# Fitting a nanobody to a PhnB-like protein

A methionine sits in a surface loop of our target, a PhnB-like domain-containing protein from Mucilaginibacter, offering a flexible, greasy side chain for a binder to lean on. Our binder is a 120-residue nanobody. All structures and outcomes here are model predictions, and experiments might tell a different story.

Target sequence: MKVIPYLNFPGNTEEVLNHYQKVFNGTISDLNRFGESLPAEANYSDKIMHARLSFDDNMLMFSDGMPGQPVDHGNGIYLSIGLTDEVQARSVFDQLAEGGNVTMPMEKQFWGASFGQVTDRYGVSWMINCEL

Starting nanobody: DVQLVESGGGLVQAGGSLGLSCAASGTISNMFVMGWYRQAPGKQREMVATSWSNGYTNYADSAKGRFTISRDNAKNTVYLQMNSLKPEDTAVYYCNYVKFDYFGPAENYWGQGTQVTVSS

Here is the predicted structure of the unmutated complex.
Amino acid sequence: MKVIPYLNFPGNTEEVLNHYQKVFNGTISDLNRFGESLPAEANYSDKIMHARLSFDDNMLMFSDGMPGQPVDHGNGIYLSIGLTDEVQARSVFDQLAEGGNVTMPMEKQFWGASFGQVTDRYGVSWMINCEL
Amino acid sequence: DVQLVESGGGLVQAGGSLGLSCAASGTISNMFVMGWYRQAPGKQREMVATSWSNGYTNYADSAKGRFTISRDNAKNTVYLQMNSLKPEDTAVYYCNYVKFDYFGPAENYWGQGTQVTVSS
């Protein structure tokens, strides 16, 4: 049994995919657009019906919502990233924080880990925990 | 599996009005698009109007201002109200249902079509 985060966005999923691919050095796969399934629906044909992003042993899944549907990711779910490379952890945090809202600055905690929280510019909330 | 039952076609004079309906039954999804397409003799099938399950609607330029798509979710039924009809609206009108599956291919279903004939 596996839990796989499935992220929805209001029509900008391709931008999100490209951003996370860069941040996580990932691979995009199984990319299907709505135009492959909708007869002659030109206004939404390039939007992402389904896609995957793989990096290390992780998988994220993505879809654009229906046209005109607002998306609220809420404030009660975080995607938590555990690392041990401090340089990589800072780079990932800073890239996710660009255009976003840092809710806890990434700083070394008294128990020895560097920890931070950010809601990125796409509304997704992240925790970065770098142990020693 | 989805089944589509169309009704409401017929003969009407130019300037007149006609209402089409299409009822969907079977395995209904929460994520779908229902729509009306038409095919005139010797032409390719073209989109007329679509209604997404979230309420978003889209119209071909030829239909804007004259046609209205609506949906009754309780009955899984889509309607097309056609006003100010013109002879060039003469075609077979097809109901379409596309349901989405995040983990598999979308499923595309078509009705048998209903003839609309607009006389001058």
């Amino acid at each position: 049994m596996k839990v796989i985060p499935y992220l929805n966005f209001p029509g900008n999923t391709e931008e999100v995919l490209n951003h996370y691919q860069k941040v996580f050095n990932g691979t995009i796969s199984d990319l299907n657009r709505f135009g492959e399934s909708l007869p002659a629906e030109a206004n939404y044909s390039d939007k992402i019906m389904h896609a995957r992003l793989s990096f290390d042993d992780n998988m994220l899944m993505f879809s654009d919502g229906m046209p005109g549907q607002p998306v609220d990711h809420g404030n009660g779910i975080y995607l938590s990233i555990g690392l041990t490379d401090e340089v990589q952890a800072r780079s990932v945090f800073d890239q996710l924080a660009e255009g976003g809202n840092v809710t806890m600055p990434m700083e070394k905690q008294f128990w020895g880990a560097s920890f931070g929280q950010v809601t990125d510019r796409y509304g997704v909330s992240w925790m970065i925990n770098c142990e020693l | 599996d989805v089944q589509l039952v169309e009704s409401g076609g017929g003969l009407v004079q130019a300037g007149g009005s006609l209402g089409l309906s299409c009822a969907a039954s079977g395995t209904i999804s929460n994520m779908f698009v229902m729509g009306w397409y038409r095919q005139a003799p010797g032409k390719q099938r073209e989109m007329v109007a679509t209604s997404w399950s979230n309420g978003y609607t889209n119209y071909a330029d030829s239909a804007k201002g004259r046609f209205t798509i609506s949906r009754d979710n309780a009955k899984n039924t889509v309607y097309l109200q056609m006003n100010s009809l013109k002879p060039e609206d003469t075609a077979v009108y097809y109901c379409n249902y596309v349901k989405f599956d995040y983990f598999g291919p979308a499923e595309n279903y078509w009705g048998q079509g209903t003839q609309v004939t607009v006389s001058s």

Residues are numbered sequentially along each chain, without an antibody numbering scheme.

That methionine is the target's Met66. At the start, the nanobody meets it with Met31 from CDR1 and with Trp52 and Asn54 from CDR2. In CDR3, Phe100 rests against the target's Phe34, Leu38 and Met49, while Tyr102 and Phe103 reach strands carrying the target's Tyr6. Each mutant is built on the current lead, initially this starting design, and compared with it.

## Leu38 and the Met66 loop

If we make V33P+V98T, predicted binding is far poorer. Both valines touch the target's Leu38, and without them the model cannot place the nanobody reliably. Proline constrains the backbone and threonine brings a hydroxyl to a greasy contact, so either could be responsible.

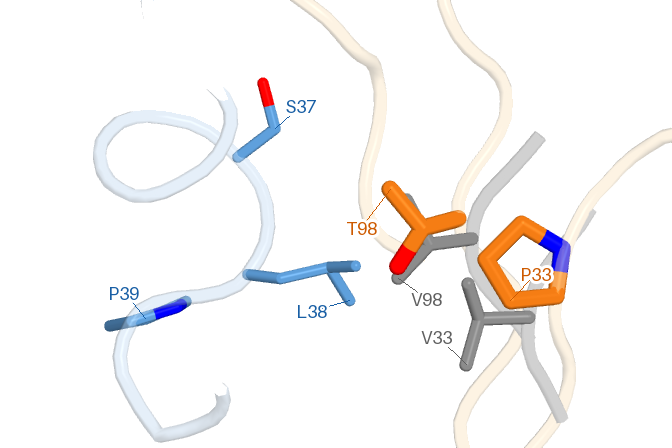
V33P+V98T beside the target's Ser37, Leu38 and Pro39, with old side chains in gray, new ones in orange and target residues in blue. Each close-up shows one of several predicted models, with close polar atoms joined by dashes; the text counts only contacts that most of the models share.

The N54Y mutant seems, in the model, to bind far less strongly than the current lead. Asn54 lies against the target's Met66 and hydrogen-bonds to the backbone of its Pro67. With tyrosine, no dependable complex emerges in this background, leaving no new contacts to explain why.

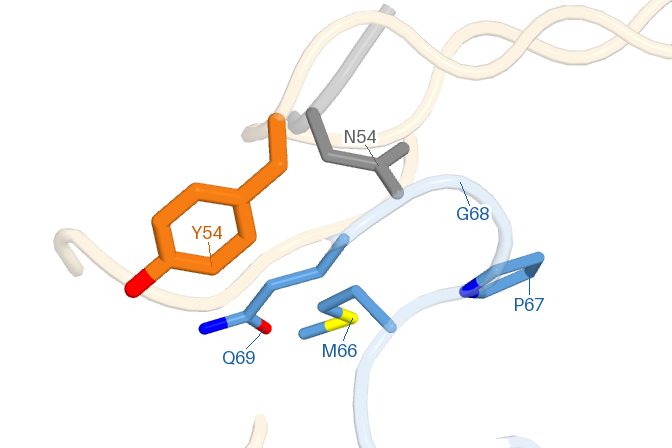
N54Y beside the target's Met66, Pro67, Gly68 and Gln69.

The predicted effect of M31R is improved binding, and this mutant becomes the current lead. Met31 rests on the target's Met66, while the arginine grazes its Ser63 and Asp64. Elsewhere, binder Trp52 gains a hydrogen bond to target Glu41, and binder Phe100 loses target Leu38. A positive charge near an aspartate may help, but such light contact does not fully explain the gain.

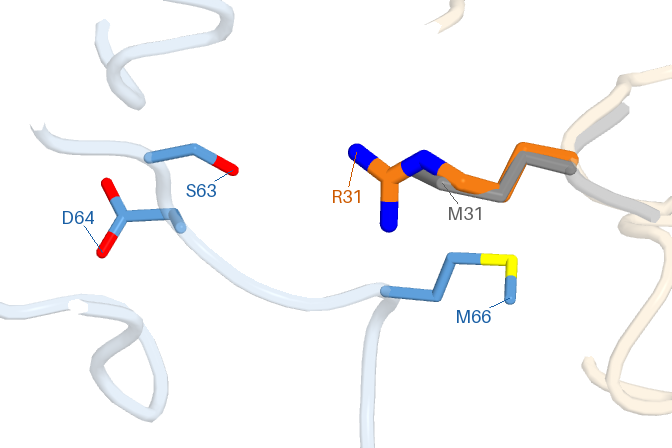
M31R with the target's Ser63, Asp64 and Met66.

## The hydrophobic patch and the strands

S53N+F100H likely gives a far poorer binder, with no trustworthy predicted placement. Binder Ser53 only brushes the target's Met66, whereas Phe100 sits against its Phe34, Met49 and Met66. Polar histidine may suit those greasy neighbors badly, though the swap at 53 could also contribute.

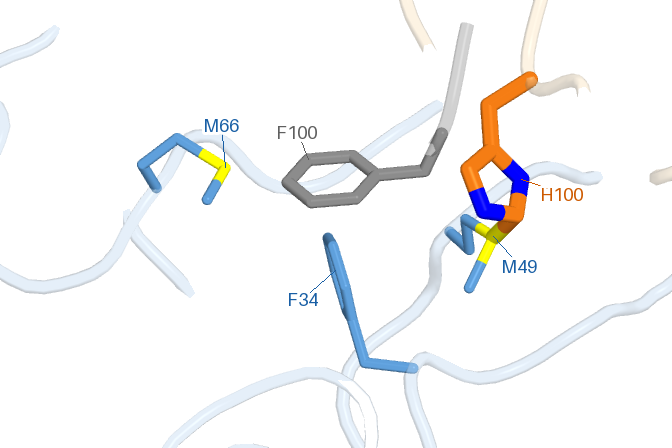
F100H among the target's Phe34, Met49 and Met66.

For F103R, we'd expect weaker binding than the current lead's. Phe103 covers the target's Tyr6 and Met61. Arginine keeps Met61 and reaches the target's His50, but leaves Tyr6 and lands near its Arg52. Lost aromatic contact and repulsion between like charges are plausible causes.

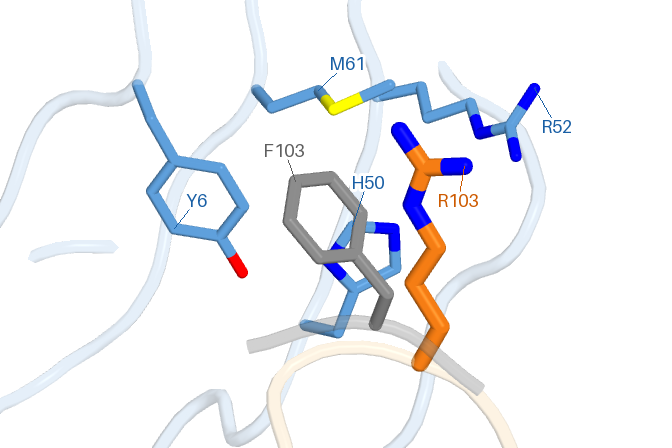
F103R near the target's Tyr6, His50, Arg52 and Met61.

With Y56W+F100Y, binding is predicted to be far poorer, and the docking becomes uncertain. Binder Tyr56 lies on the target's Pro67, where tryptophan would add bulk. Tyrosine at 100 would bring a hydroxyl to the hydrophobic patch. This pair cannot separate the two effects.

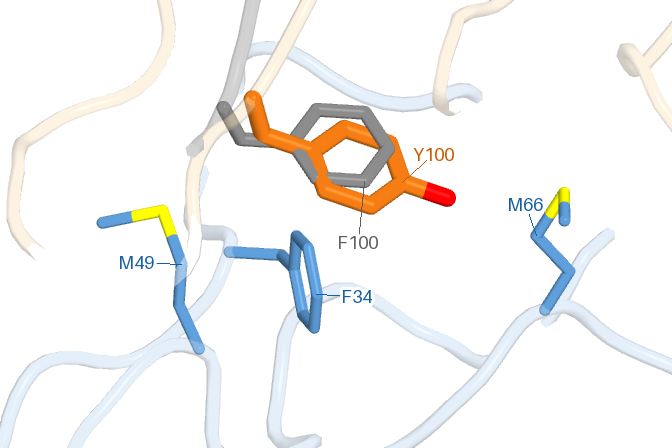
F100Y against the target's Phe34, Met49 and Met66.

S53F+Y102E appears in the prediction to bind far less strongly, with no settled complex. Binder Tyr102 leans on the target's Tyr6 and uses its own backbone to hydrogen-bond to Tyr6 and His50. Glutamate could in principle keep those bonds but has no ring. A large phenylalanine at 53 might also crowd the target's Met66.

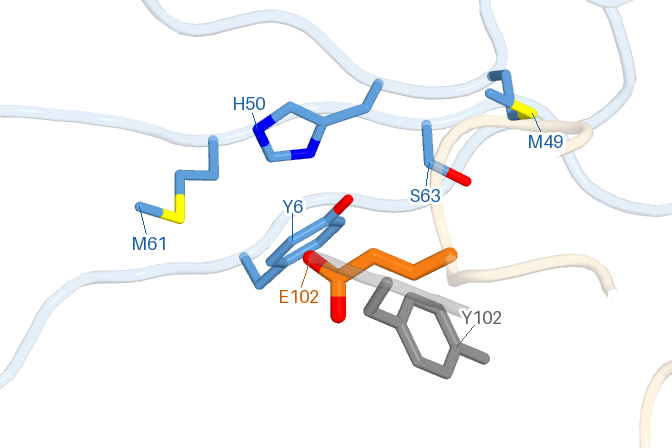
Y102E laid onto the earlier design's pose, with the target's Tyr6, Met49, His50, Met61 and Ser63.

F32Y+P105S improves computed binding, and both swaps join the current lead. Position 32 has no lasting target contact before or after. Pro105 has none either, and its replacement just skims the target's Met49. Elsewhere, binder Arg31 gains contact with target Phe34 and a hydrogen bond to the Met49 backbone, while binder Tyr37 returns to target Pro39. The benefit may be indirect, through loop shape, and neither swap can claim it alone.

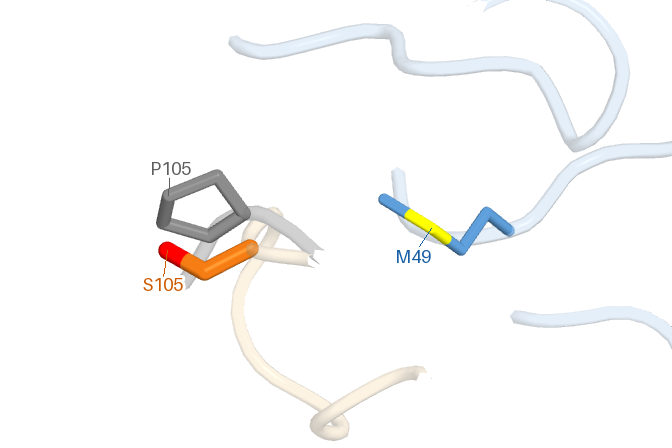
P105S next to the target's Met49.

## Around Met66, Phe34 and Leu38

R31G+N54G is likely a far poorer binder, and the model finds no convincing way to seat it. Arg31 touches the target's Phe34 and Met66 and bonds to its Met49 backbone. Asn54 bonds to the target's Gln69 and Pro67 backbone. Glycines remove those side chains and may loosen both loops.

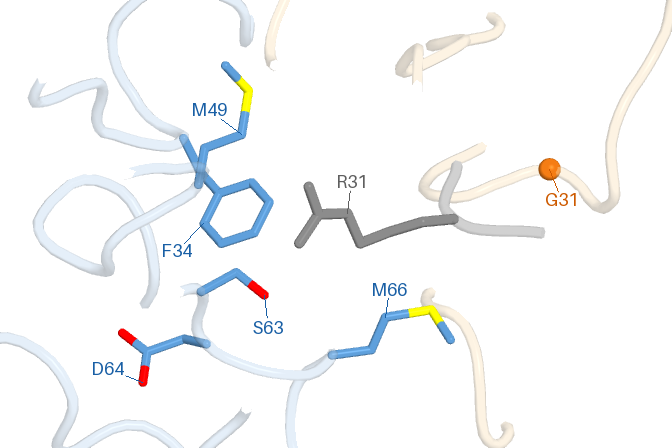
R31G laid onto the earlier design's pose, with the target's Phe34, Met49, Ser63, Asp64 and Met66.

For S53V+Y56R, expected binding is far weaker, again without a reliable placement. Arginine removes the ring lying on the target's Pro67, while valine adds a branched side chain near its Met66. Every swap at 53 or 56 has come with a partner, so neither position's preference is established.

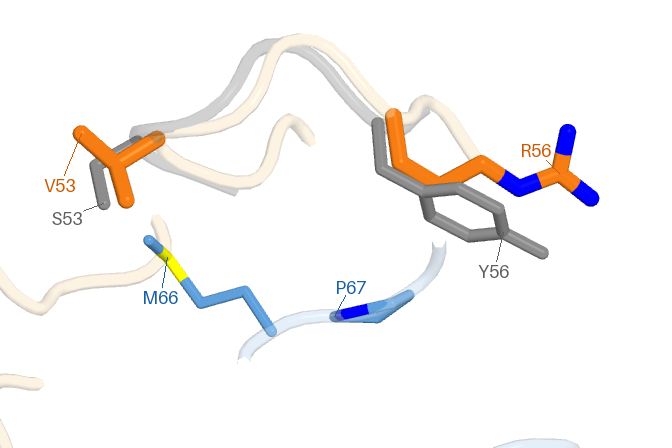
S53V+Y56R laid onto the earlier design's pose, beside the target's Met66 and Pro67.

If we make V33I+F100Y, binding is likely to be poorer. Ile33 touches the target's Leu38 just as valine does. Tyr100 keeps the target's Phe34 and Met49 but lets go of Leu38, and binder Arg31 loses its bond to the Met49 backbone. The added hydroxyl is a reasonable suspect, although the larger residue at 33 may share the blame.

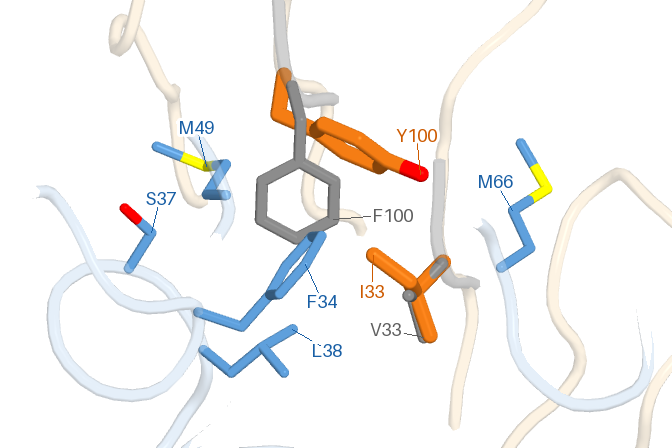
V33I+F100Y with the target's Phe34, Ser37, Leu38, Met49 and Met66.

F100I seems to bind about as strongly as the current lead in the model, and we keep phenylalanine. Isoleucine meets the same target residues, Phe34, Leu38 and Met49, while other contacts come and go around it. This suggests that position 100 needs hydrophobic bulk more than an aromatic ring.

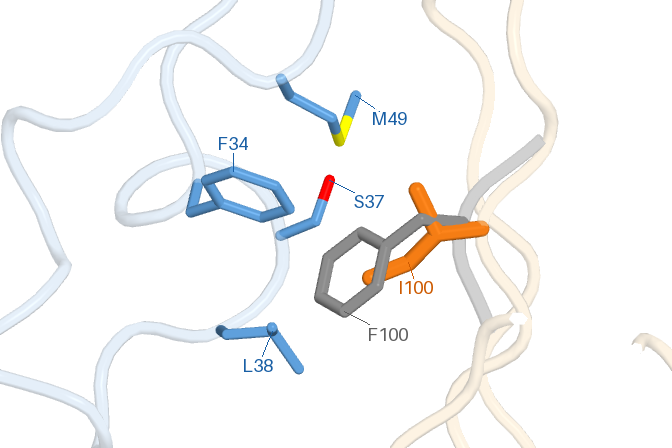
F100I against the target's Phe34, Ser37, Leu38 and Met49.

The computed effect of R31K+V33F is reduced binding. Phe33 keeps the target's Leu38 and adds its Pro39. Lys31 stays on the target's Met66 but gives up Phe34 and the Met49 backbone bond. Arginine's broad, flat tip may do something lysine's cannot, though the bulk at 33 clouds the comparison.

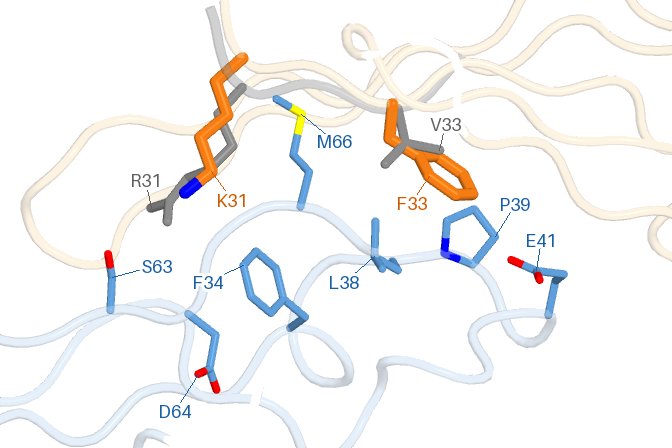
R31K+V33F with the target's Phe34, Leu38, Pro39, Glu41, Asp64 and Met66.

F100R likely makes a far poorer binder, one the model cannot dock with confidence. This single swap puts a charge where phenylalanine meets the target's Phe34, Leu38 and Met49. Burying it would probably be costly, which fits the tolerance for isoleucine.

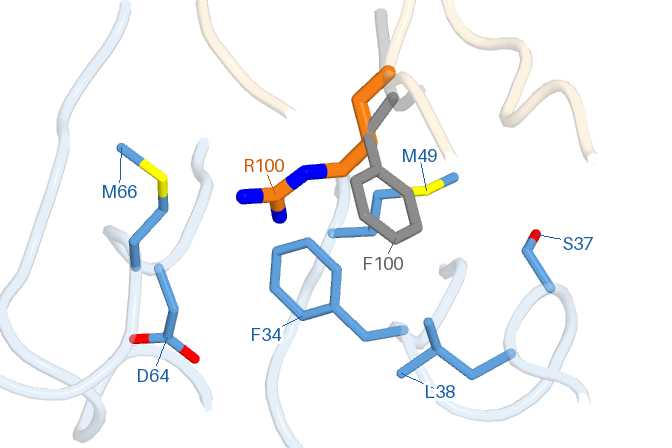
F100R laid onto the earlier design's pose, among the target's Phe34, Ser37, Leu38, Met49, Asp64 and Met66.

## The loops around Asn43 and Pro67

For N54Y+N58E, we'd expect stronger binding, and the pair enters the current lead. Tyr54 trades asparagine's hydrogen bonds for broad contact with the target's Met66, Gly68, Gln69 and Pro70. Asn58 only grazes the target's Glu41 and Asn43, but the longer glutamate rests against Ala42 and Asn43 and hydrogen-bonds to Asn43's backbone and side chain. Binder Tyr56 also gains a bond to that asparagine.

N54Y alone fares far worse on the starting design, so its effect seems to depend on context. That could mean Glu58, the swaps adopted in between, or both.

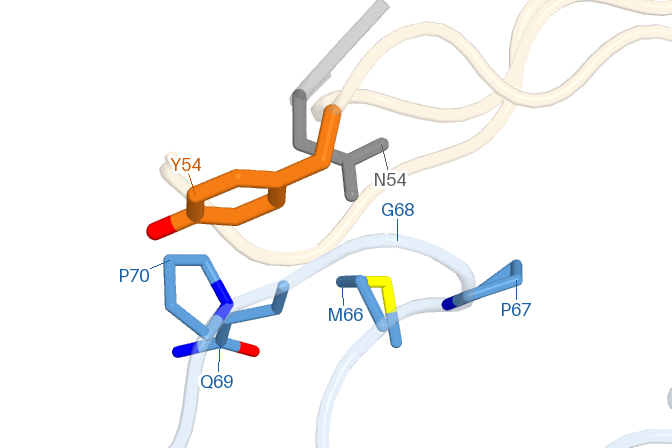
N54Y along the target's Met66, Pro67, Gly68, Gln69 and Pro70.

With R31K+G104R, predicted binding is poorer. Gly104 only skims the target, while arginine there touches its His50 and forms a salt bridge with its Asp30. Lys31, however, keeps only the target's Met66, losing Phe34 and the bonds to the Met49 and Asp64 backbones. Both Lys31 mutants fall behind, which points toward arginine at 31 without isolating it.

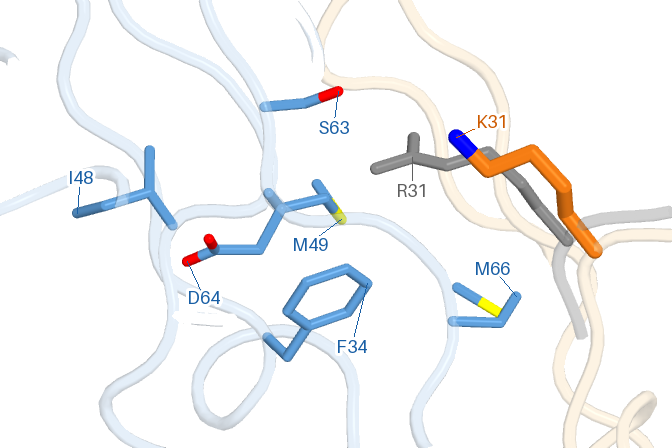
R31K with the target's Phe34, Ile48, Met49, Ser63, Asp64 and Met66.

Y54S appears to bind about as strongly as the current lead in the prediction, so tyrosine stays. Serine keeps the target's Met66, gives up the rest of the ring's contacts and restores the bond to its Pro67 backbone. The ring therefore looks dispensable, hinting that Glu58 matters to the earlier gain, though N58E is never tried alone.

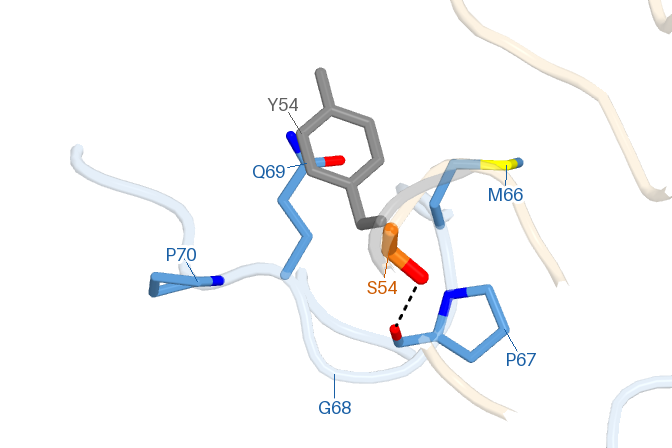
Y54S beside the target's loop from Met66 to Pro70.

W52I reduces predicted binding by a large margin. Trp52 spans the target's Leu38, Tyr44, Met66 and Pro67, whereas isoleucine reaches only the last two. New contacts from binder Met47 and Thr50 to target Pro39 do not make up for it. Hydrophobicity alone seems insufficient here, probably because bridging the two target loops takes a broad side chain.

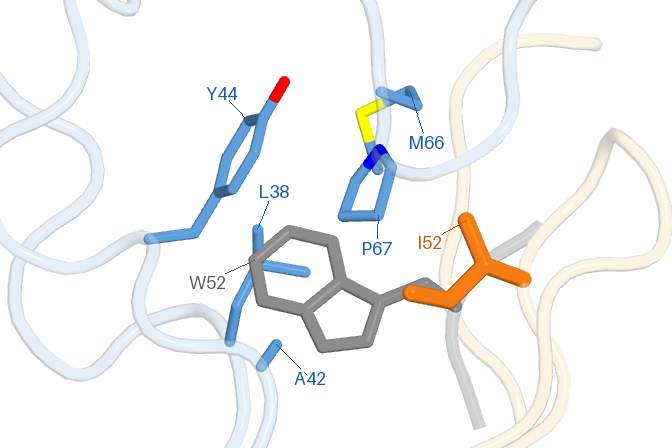
W52I with the target's Leu38, Ala42, Tyr44, Met66 and Pro67.

## What this target wants

The best design carries M31R+F32Y+N54Y+N58E+P105S. It is predicted to bind far better than the starting nanobody, with a confidently modelled interface.

Final nanobody: DVQLVESGGGLVQAGGSLGLSCAASGTISNRYVMGWYRQAPGKQREMVATSWSYGYTEYADSAKGRFTISRDNAKNTVYLQMNSLKPEDTAVYYCNYVKFDYFGSAENYWGQGTQVTVSS

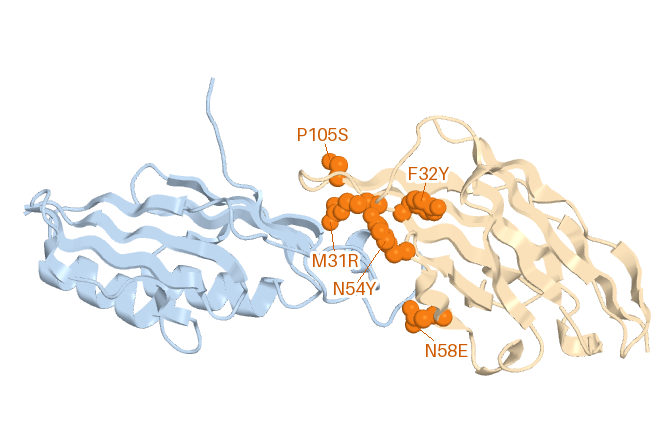
The final complex, with the target in pale blue, the binder in pale orange and side chains that differ from the start as orange spheres.

The predictions favor a hydrophobic center. The binder's position 52 wants a broad ring, tryptophan here, reaching from the target's Leu38 and Tyr44 to its Met66 and Pro67. Position 100 wants phenylalanine or isoleucine against the target's Phe34, Leu38 and Met49. Binder Phe103 and Tyr102 cover the target's Tyr6, while Tyr37 and Trp110 in the framework hold its Pro39.

Around that center, they favor polar side chains with the reach to form hydrogen bonds: binder Arg31 to the target's Met49 and Asp64 backbones, and probably Glu58 to its Asn43. In the final background, position 54 accepts either tyrosine or serine. Tyr32 and Ser105 are supported only as a pair.

The clearest things to avoid are arginine at binder positions 100 and 103 and shrinking Trp52. Paired swaps also caution against polar rings at 100, lysine or glycine at 31, and replacing Val33, Ser53, Tyr56, Val98 or Tyr102.